# Mutating a nanobody against alkylmercury lyase

Target, alkylmercury lyase from Granulosicoccus sp.: MLIQLLVFEGCPMAEPARENLKEALTTCGIDTFEEIDILDSKSPEELRGWGSPTILVNGQDISGHKKGGGVSCRIYNMPGGVPDVQSIVNSLRNNAQ

Starting nanobody (both chains numbered sequentially): QVQLVETGGGLVQPGGSLKLSCAASGSTSGIIMEGWYRQAPGKQRELVATMSKDGRTYSEDSVKGRFTISRDNAKNTVYLQMNSLKPEDTAVYYCNAFDLGYDRRHYWGQGTQVTVSS

The predicted pose of the binder on its target:
């Protein structure tokens, strides 16, 4: 299972999303994920259409969003402005085979 | 280059309202995110509210329901409407813009003082 956190440095929503992802991974007993700075020159340009923060599980956005046209800072329609821990846990469990 | 100028700070009684303005000038087409931060004496600067380019907003829990961020694109101006002000809201308020331009840089205004006191 490939778990990716897409962020860029300076995005105010990146750290809350990282914290929630880490908590969800701990809950599921998963110890690894890949964090990608989408503005890094070494990162694939196609990832820039996802925005920051984005959580992909096997290449799919956990909130069901489709890739956009450019780099943006995402604010999710939920109380914390980022995917909550339970939504991430649900996505991780649904992808655990 | 982006320049940000905050206005609208001042002294207000508890329960009062203020509206802060942040006028942006210069090469603003690369701005993808704007926000308001505040710094109280002896504390670190903290996020208050932010707005993405598509108009979605986020506010910290301590101000949620009382502060509203908005934008006037024709004036290149971002606002913070602050209602039901409390002494705990006393701080210097800073406007911030994140630009995807050549340097991928945060720009900051000089700040405007908000004081909530009897």
């Amino acid at each position: 299972m490939l778990i990716q956190l897409l962020v860029f440095e300076g995005c105010p929503m990146a750290e809350p999303a990282r914290e929630n992802l880490k908590e969800a991974l701990t809950t599921c007993g998963i110890d690894t994920f890949e964090e990608i700075d989408i503005l890094d020159s070494k990162s694939p340009e196609e990832l820039r259409g996802w925005g920051s923060p984005t959580i992909l599980v096997n290449g799919q956005d956990i909130s069901g969003h489709k890739k956009g046209g450019g780099v943006s800072c995402r604010i999710y329609n939920m109380p914390g402005g980022v995917p909550d821990v339970q939504s991430i846990v649900n996505s991780l469990r649904n992808n655990a085979q | 280059q982006v320049q940000l100028v905050e206005t609208g700070g001042g002294l207000v009684q508890p329960g009062g309202s203020l509206k802060l303005s942040c006028a942006a000038s210069g090469s603003t087409s690369g701005i993808i995110m704007e926000g308001w931060y505040r710094q109280a004496p002896g504390k670190q600067r903290e996020l208050v509210a932010t707005m993405s380019k598509d108009g979605r907003t986020y506010s910290e829990d301590s101000v949620k329901g009382r502060f509203t961020i908005s934008r006037d694109n024709a004036k290149n101006t971002v606002y913070l409407q602050m209602n039901s002000l409390k002494p705990e809201d006393t701080a210097v308020y800073y406007c911030n813009a994140f630009d995807l331009g050549y340097d991928r840089r945060h720009y900051w205004g000089q700040g405007t003082q908000v004081t909530v006191s009897s």

All structures and effects on binding here are a prediction model's presumably reasonable guesses, and nothing was measured.

## Design 1: M33N/T57V

M33N/T57V was expected to hurt. In CDR1, Met33 had rested against the target's Pro12, Cys73 and Ile75, while Thr57 in CDR2 only grazed Ile75. The variant could not be placed reliably, perhaps because a short, polar asparagine suited that greasy patch poorly.

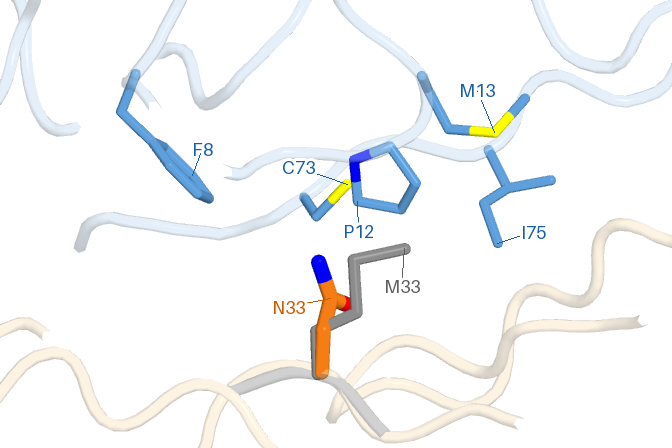
M33N overlaid on the earlier pose, with the old side chain gray, the new one orange and target residues, including Pro12, Cys73 and Ile75, blue. Only one of the repeated predictions is pictured each time, with dashes for its possible hydrogen bonds; the text goes by what most predictions agree on, which may be fewer bonds.

## Design 2: S52R/F98D

S52R/F98D was expected to reduce affinity sharply. Phe98 in CDR3 had covered the target's Phe8 and Leu39, and Ser52 in CDR2 had brushed its Cys73 and Ile75. Both mutations put charges beside nonpolar groups, which may explain why no convincing complex emerged.

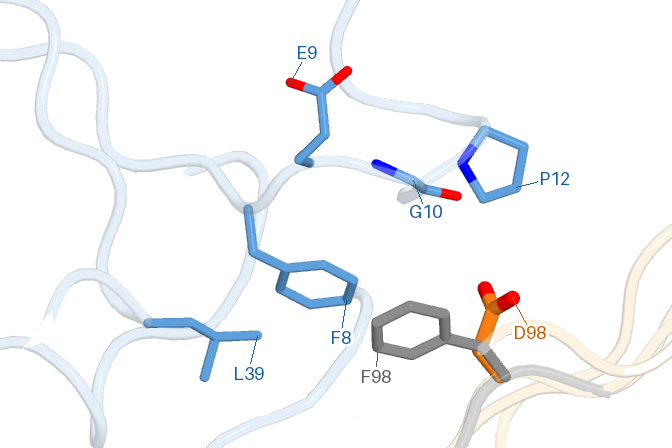
F98D overlaid on the earlier pose, near target Phe8 and Leu39.

## Design 3: I32V/T50I/F98L/L100T

I32V/T50I/F98L/L100T was expected to help greatly and became the incumbent. In CDR2, Thr50 had reached only target Pro12, whereas Ile50 also met Met13 and Ile75, plausibly filling a hydrophobic gap. Val32 in CDR1 traded target Phe8 for Ser72. In CDR3, Leu98 kept target Phe8 and exchanged Leu39 for Gly10, while Thr100 kept target Leu39 and exchanged Val71 for Phe8.

Binder Tyr58 lost target Gly81, and binder Arg104 lost its hydrogen bond to the target's Leu39 backbone. No single mutation could be credited with the net gain.

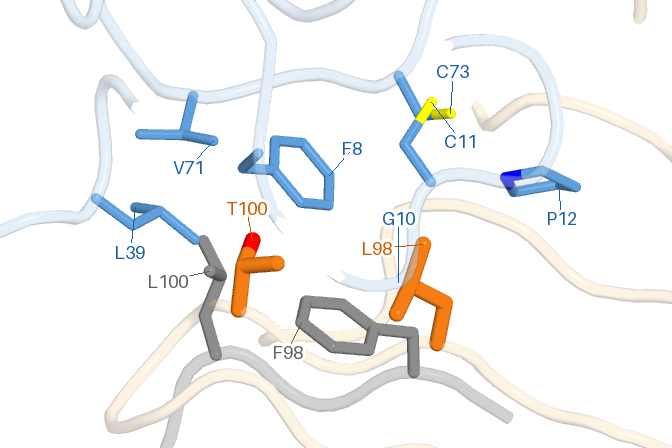
F98L/L100T beside target Phe8, Gly10, Leu39 and Val71.

## Design 4: I50T/S52D

I50T/S52D was expected to hurt badly. Ile50 had spanned target Pro12, Met13 and Ile75, with binder Ser52 also against Ile75. No dependable pose remained, probably reflecting lost hydrocarbon, a carboxylate beside a nonpolar surface, or both.

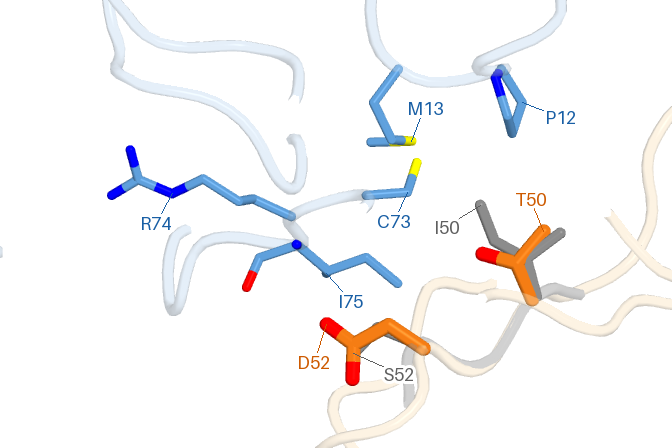
I50T/S52D overlaid on the earlier pose, near target Pro12, Met13 and Ile75.

## Design 5: Y58F/R104T

Y58F/R104T was expected to reduce affinity substantially. Tyr58 in CDR2 had lain against target Met13, Ile75 and Gly80, while Arg104 in CDR3 no longer had a regular partner. The variant's placement was uncertain, and the old contacts did not explain so large an effect.

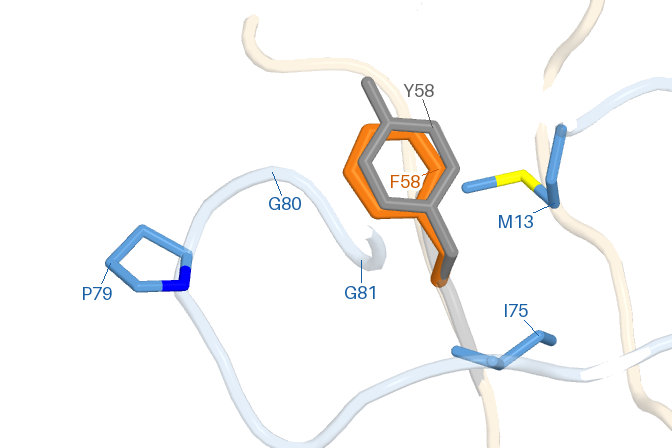
Y58F overlaid on the earlier pose, near target Met13, Ile75 and Gly80.

## Design 6: R56N/R104K

Expected to enhance affinity, R56N/R104K was carried forward. Asn56 in CDR2 touched target Ile75 and hydrogen-bonded to its backbone, just as arginine had, so that role apparently needed no long, charged side chain. Binder position 104 still lacked a lasting contact, leaving the gain unexplained.

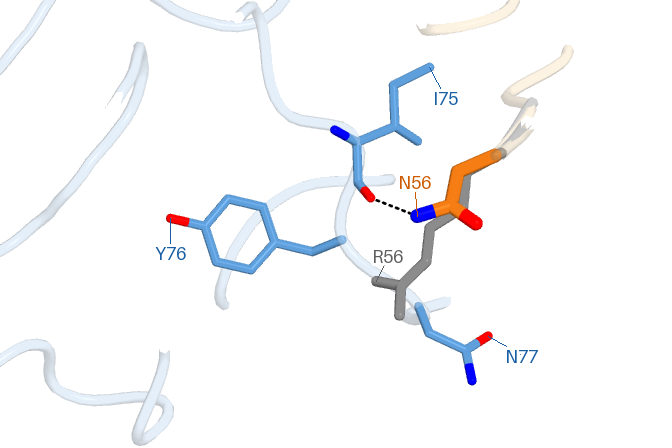
R56N beside target Ile75, Tyr76 and Asn77.

## Design 7: V32M/H106L

Against the new incumbent, V32M/H106L was expected to hurt considerably. Met32 settled onto target Phe8, Val71 and Ser72, where valine had only skimmed the surface. However, Leu106 in CDR3 lost histidine's hydrogen bond to the target's Gly10 backbone and scarcely reached that residue. Binder Thr100 also left target Phe8 and Leu39, and binder Tyr58 left target Ile75. These losses seemingly outweighed the added packing.

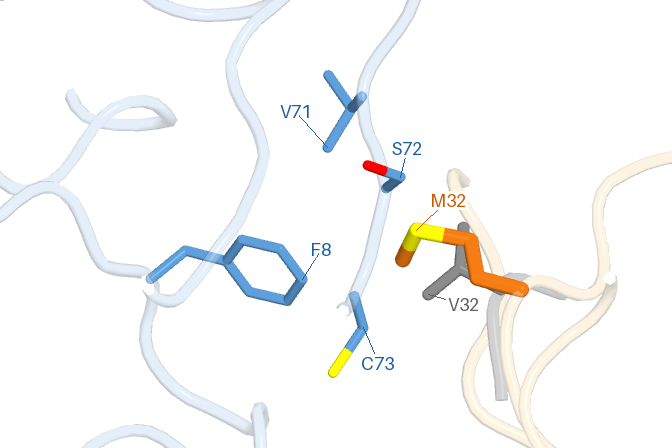
V32M beside target Phe8, Val71, Ser72 and Cys73.

## Design 8: Y58F/L98Q

Y58F/L98Q was expected to reduce affinity markedly. Phe58 retained target Met13 and Gly80 but not Ile75. Gln98 stayed on target Phe8 and hydrogen-bonded to the Gly10 backbone, giving up leucine's packing against Gly10 and Cys73. The new bond may not have repaid the cost of burying an amide.

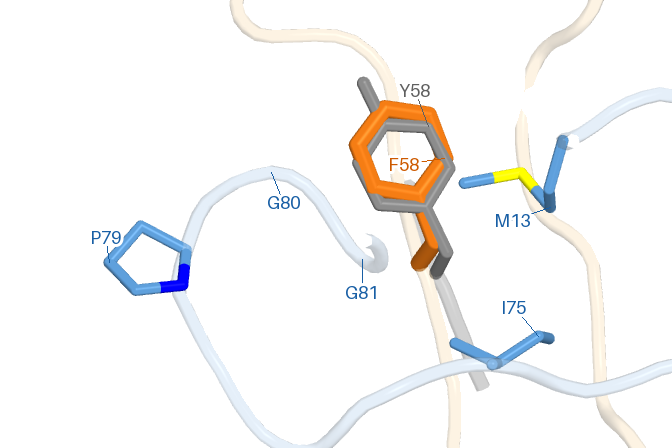
Y58F beside target Met13, Ile75 and Gly80.

## Design 9: Y58H/T100R

Together, Y58H/T100R were expected to hurt. His58 lost target Ile75, and Arg100 kept target Val71 but left Phe8 and Leu39, suggesting that a long cation fitted there poorly. Framework Lys64 also lost its hydrogen bond to the target's Pro79 backbone, although binder Val32 gained packing against target Cys73.

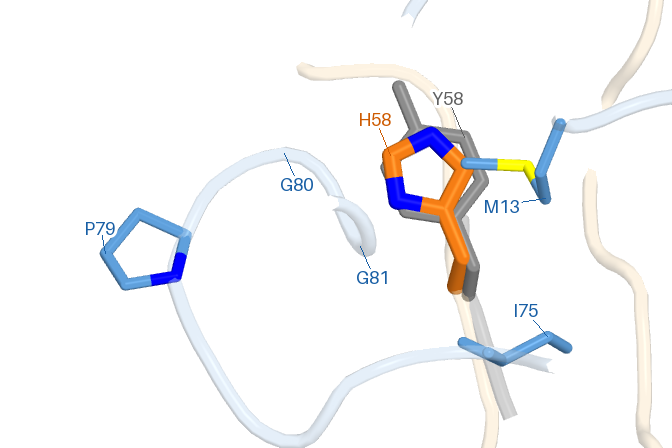
Y58H beside target Met13, Ile75, Pro79 and Gly80.

## Design 10: R105Y/H106P

The CDR3 mutations R105Y/H106P were expected to hurt severely. Position 105 had no persistent partner before or after. Pro106, which cannot donate a hydrogen bond and restricts loop shape, lost histidine's hold on target Gly10, the likelier cause. Binder Leu98 also slipped off target Cys73.

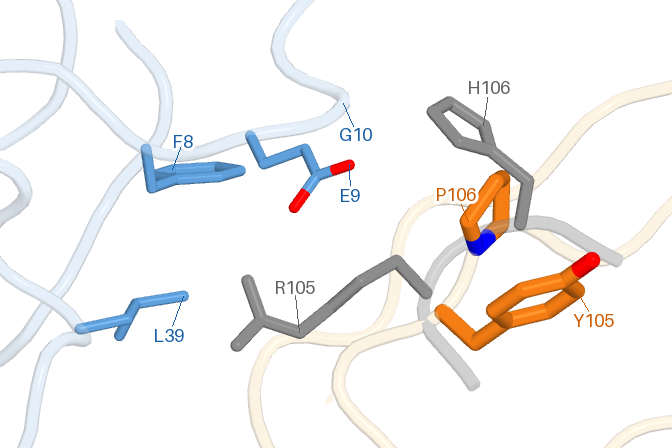
R105Y/H106P beside target Phe8, Glu9, Gly10 and Leu39.

## Design 11: Y58Q/H106F

Y58Q/H106F was expected to reduce affinity greatly. Glutamine removed the ring that had met target Met13, Ile75 and Gly80, while phenylalanine lacked the ring nitrogens that let histidine hydrogen-bond, as it had with target Gly10. Either could explain why the binder found no clear position.

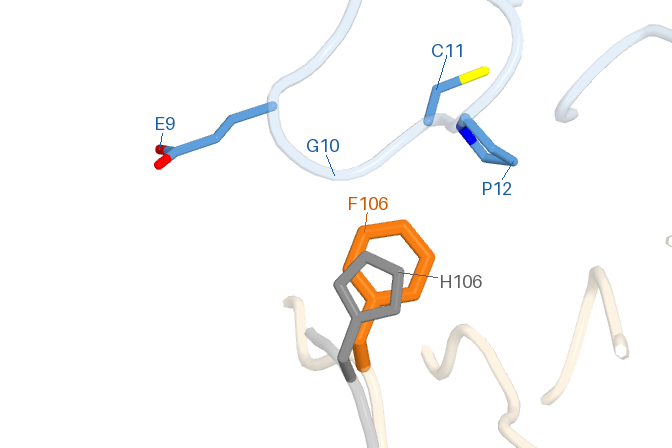
H106F overlaid on the earlier pose, near target Glu9, Gly10 and Cys11.

## Design 12: V32F/I50T

V32F/I50T was expected to hurt a great deal, and its docking was unresolved. A bulky Phe32 may have crowded target Phe8, Val71 and Cys73, which valine had touched lightly. Thr50 presumably gave up isoleucine's reach to target Met13 and Ile75.

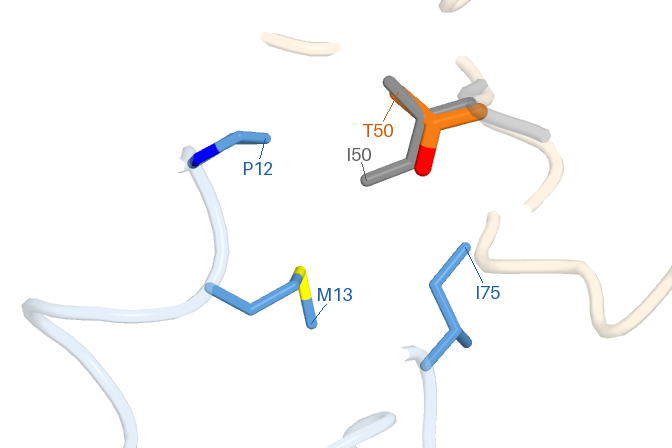
I50T overlaid on the earlier pose, near target Pro12, Met13 and Ile75.

## Design 13: S52K/Y58K/L98F/R105K

S52K/Y58K/L98F/R105K was expected to reduce affinity steeply, and it gave no trustworthy complex. Lysines replaced Ser52 and Tyr58, both formerly against target Ile75, so burying charge was a plausible problem. Phe98 also added bulk by target Phe8, Gly10 and Cys73, whereas binder Arg105 had no stable contact to lose.

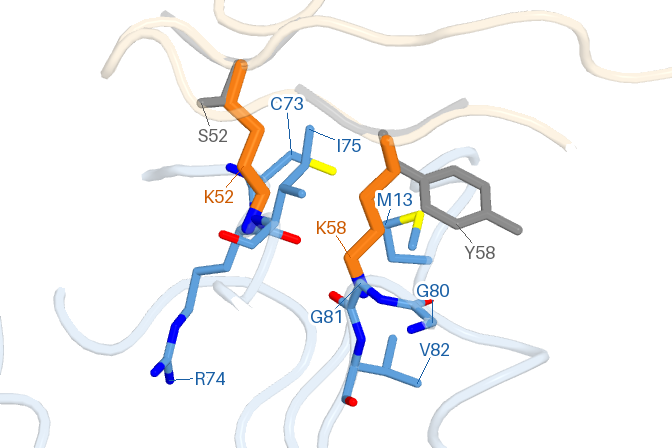
S52K/Y58K overlaid on the earlier pose, near target Met13, Arg74 and Ile75.

## Design 14: I50W/L98I

I50W/L98I was expected to hurt heavily. Both positions stayed hydrophobic, yet no reliable arrangement was found, which suggested that shape mattered too. Tryptophan may have overfilled the space by target Pro12, Met13 and Ile75, and isoleucine's earlier branching may have fitted target Phe8, Gly10 and Cys73 less well than leucine.

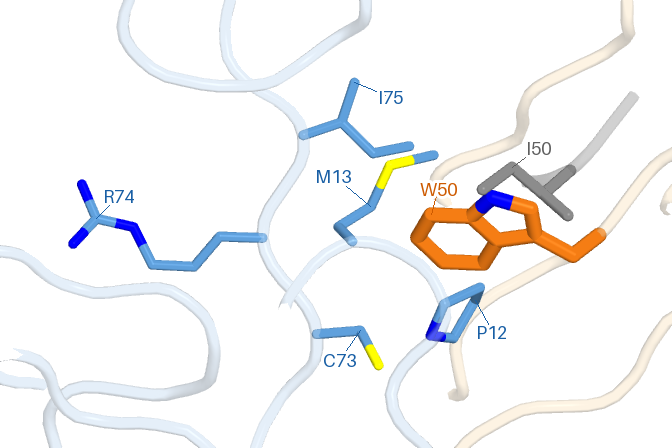
I50W beside target Pro12, Met13 and Ile75.

## Design 15: S52G/Y58E

S52G/Y58E was expected to reduce affinity strongly, and the pose was left in doubt. Glycine removed a side chain touching target Ile75, while glutamate replaced the ring against target Met13, Ile75 and Gly80 with a charge. Both probably eroded CDR2 packing.

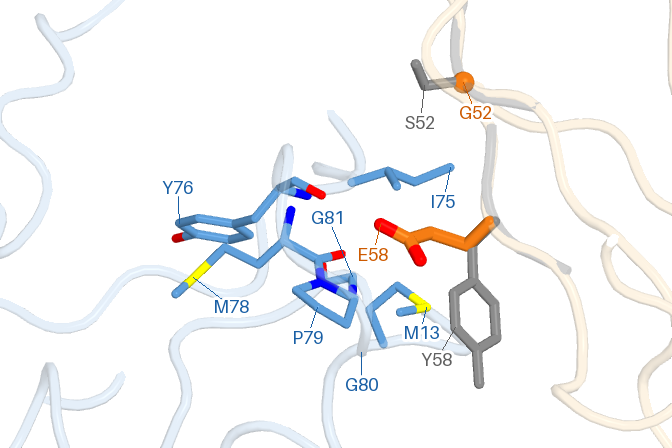
S52G/Y58E overlaid on the earlier pose, near target Met13, Ile75 and Gly80.

## Design 16: G30S/M33L

The CDR1 pair G30S/M33L was expected to help and gave the next incumbent. Leu33 met target Pro12, Cys73 and Ile75 as methionine had, and position 30 still made no consistent contact. Binder Ile50 actually lost target Pro12, and binder Tyr58 lost target Ile75. The contacts did not account for the gain, though both new residues are less flexible and might have steadied the loop.

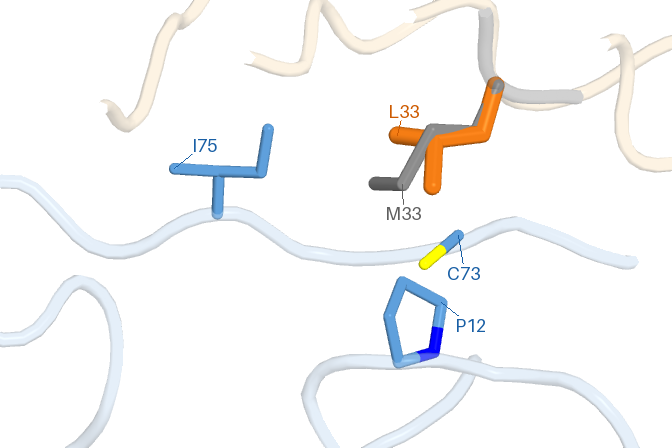
M33L beside target Pro12, Cys73 and Ile75.

## Design 17: L33M/N56L/Y58D/R105D

L33M/N56L/Y58D/R105D was expected to hurt badly and yielded no credible pose. Met33 had been accommodated before, making the others likelier culprits. Asn56 had hydrogen-bonded to the target backbone at Ile75, and Arg105 by now did so at Glu9, but neither replacement side chain is normally a donor. Asp58 also removed the ring against target Met13 and Gly80.

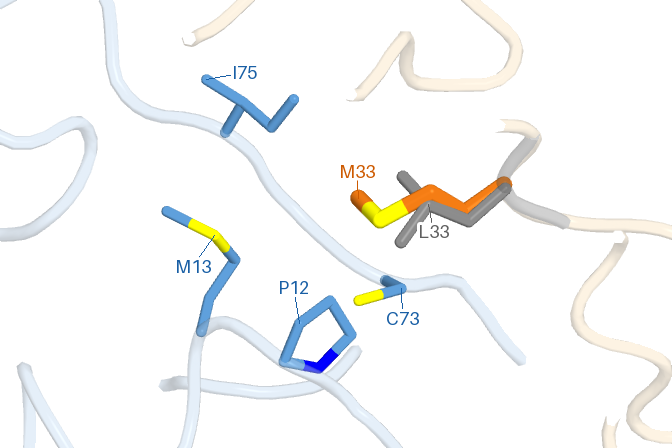
L33M beside target Pro12, Cys73 and Ile75.

## Design 18: I50L/Y58N

I50L/Y58N was expected to reduce affinity sharply. The binder shifted, and neither new residue held the target, where Ile50 had met Met13 and Ile75 and Tyr58 had met Met13 and Gly80. Binder Lys64 lost its bond to target Pro79, and binder Leu98 left target Cys73. The original pair may therefore have anchored the orientation.

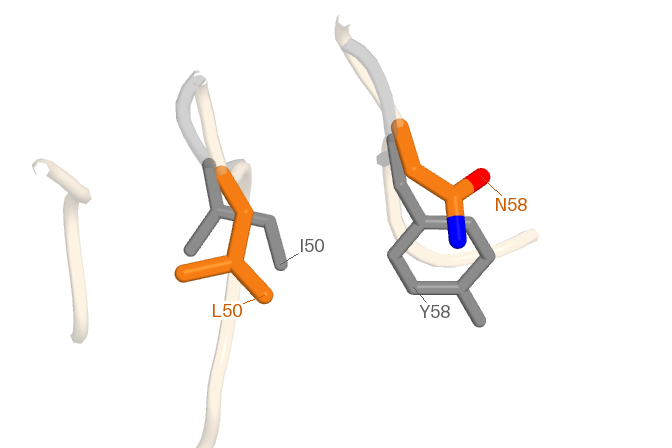
I50L/Y58N with the old binder laid onto the new pose and no target residues drawn.

## Design 19: V32I/L33V/I50L/Y58W

V32I/L33V/I50L/Y58W was expected to hurt substantially. Binder Val33, Leu50 and Asn56 all lost target Ile75, including the backbone hydrogen bond, and Val33 also left target Pro12. Trp58 traded target Met13 for Gly81 and bonded to the Pro79 backbone, which binder Lys64 released. Binder Ile32, Leu50 and Arg105 gained target Phe8, Pro12 and Leu39 respectively, apparently too little to make up for Ile75.

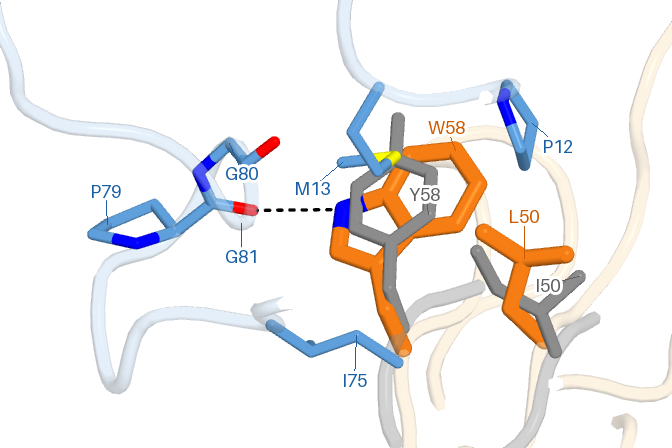
I50L/Y58W beside target Pro12, Met13, Ile75 and Pro79.

## The resulting nanobody and what the predictions favored

Design 16 was the best overall. Its accumulated mutations, G30S/I32V/M33L/T50I/R56N/F98L/L100T/R104K, were expected to enhance affinity greatly over the start, and its interface was predicted with confidence.

Final sequence: QVQLVETGGGLVQPGGSLKLSCAASGSTSSIVLEGWYRQAPGKQRELVAIMSKDGNTYSEDSVKGRFTISRDNAKNTVYLQMNSLKPEDTAVYYCNALDTGYDKRHYWGQGTQVTVSS

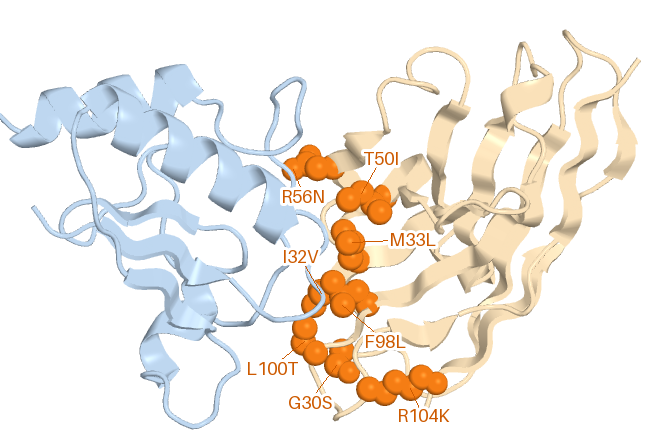
The whole final complex, with the target pale blue, the binder pale orange and side chains that differ from the start as orange spheres.

The predictions favored medium-sized aliphatic side chains at the center: Leu33 and Ile50 over the target's Pro12, Met13, Cys73 and Ile75, and Leu98 against its Phe8, Gly10 and Cys73. Compact Val32, Ser52 and Thr100 flanked them, and Tyr58 covered target Met13 and Gly80. Around this core, the binder's hydrogen-bond donors Asn56, Lys64, Arg105 and His106 engaged the target backbone at Ile75, Pro79, Glu9 and Gly10 respectively.

The predictions disfavored charge at binder positions 52, 58, 98 and 100, extra bulk at 32 and 50, and polar replacements at 33, 50 and 98. Because mutations always came in groups, these preferences remained inferences. Still, every design that replaced Tyr58 or His106 was expected to hurt, which favored keeping both.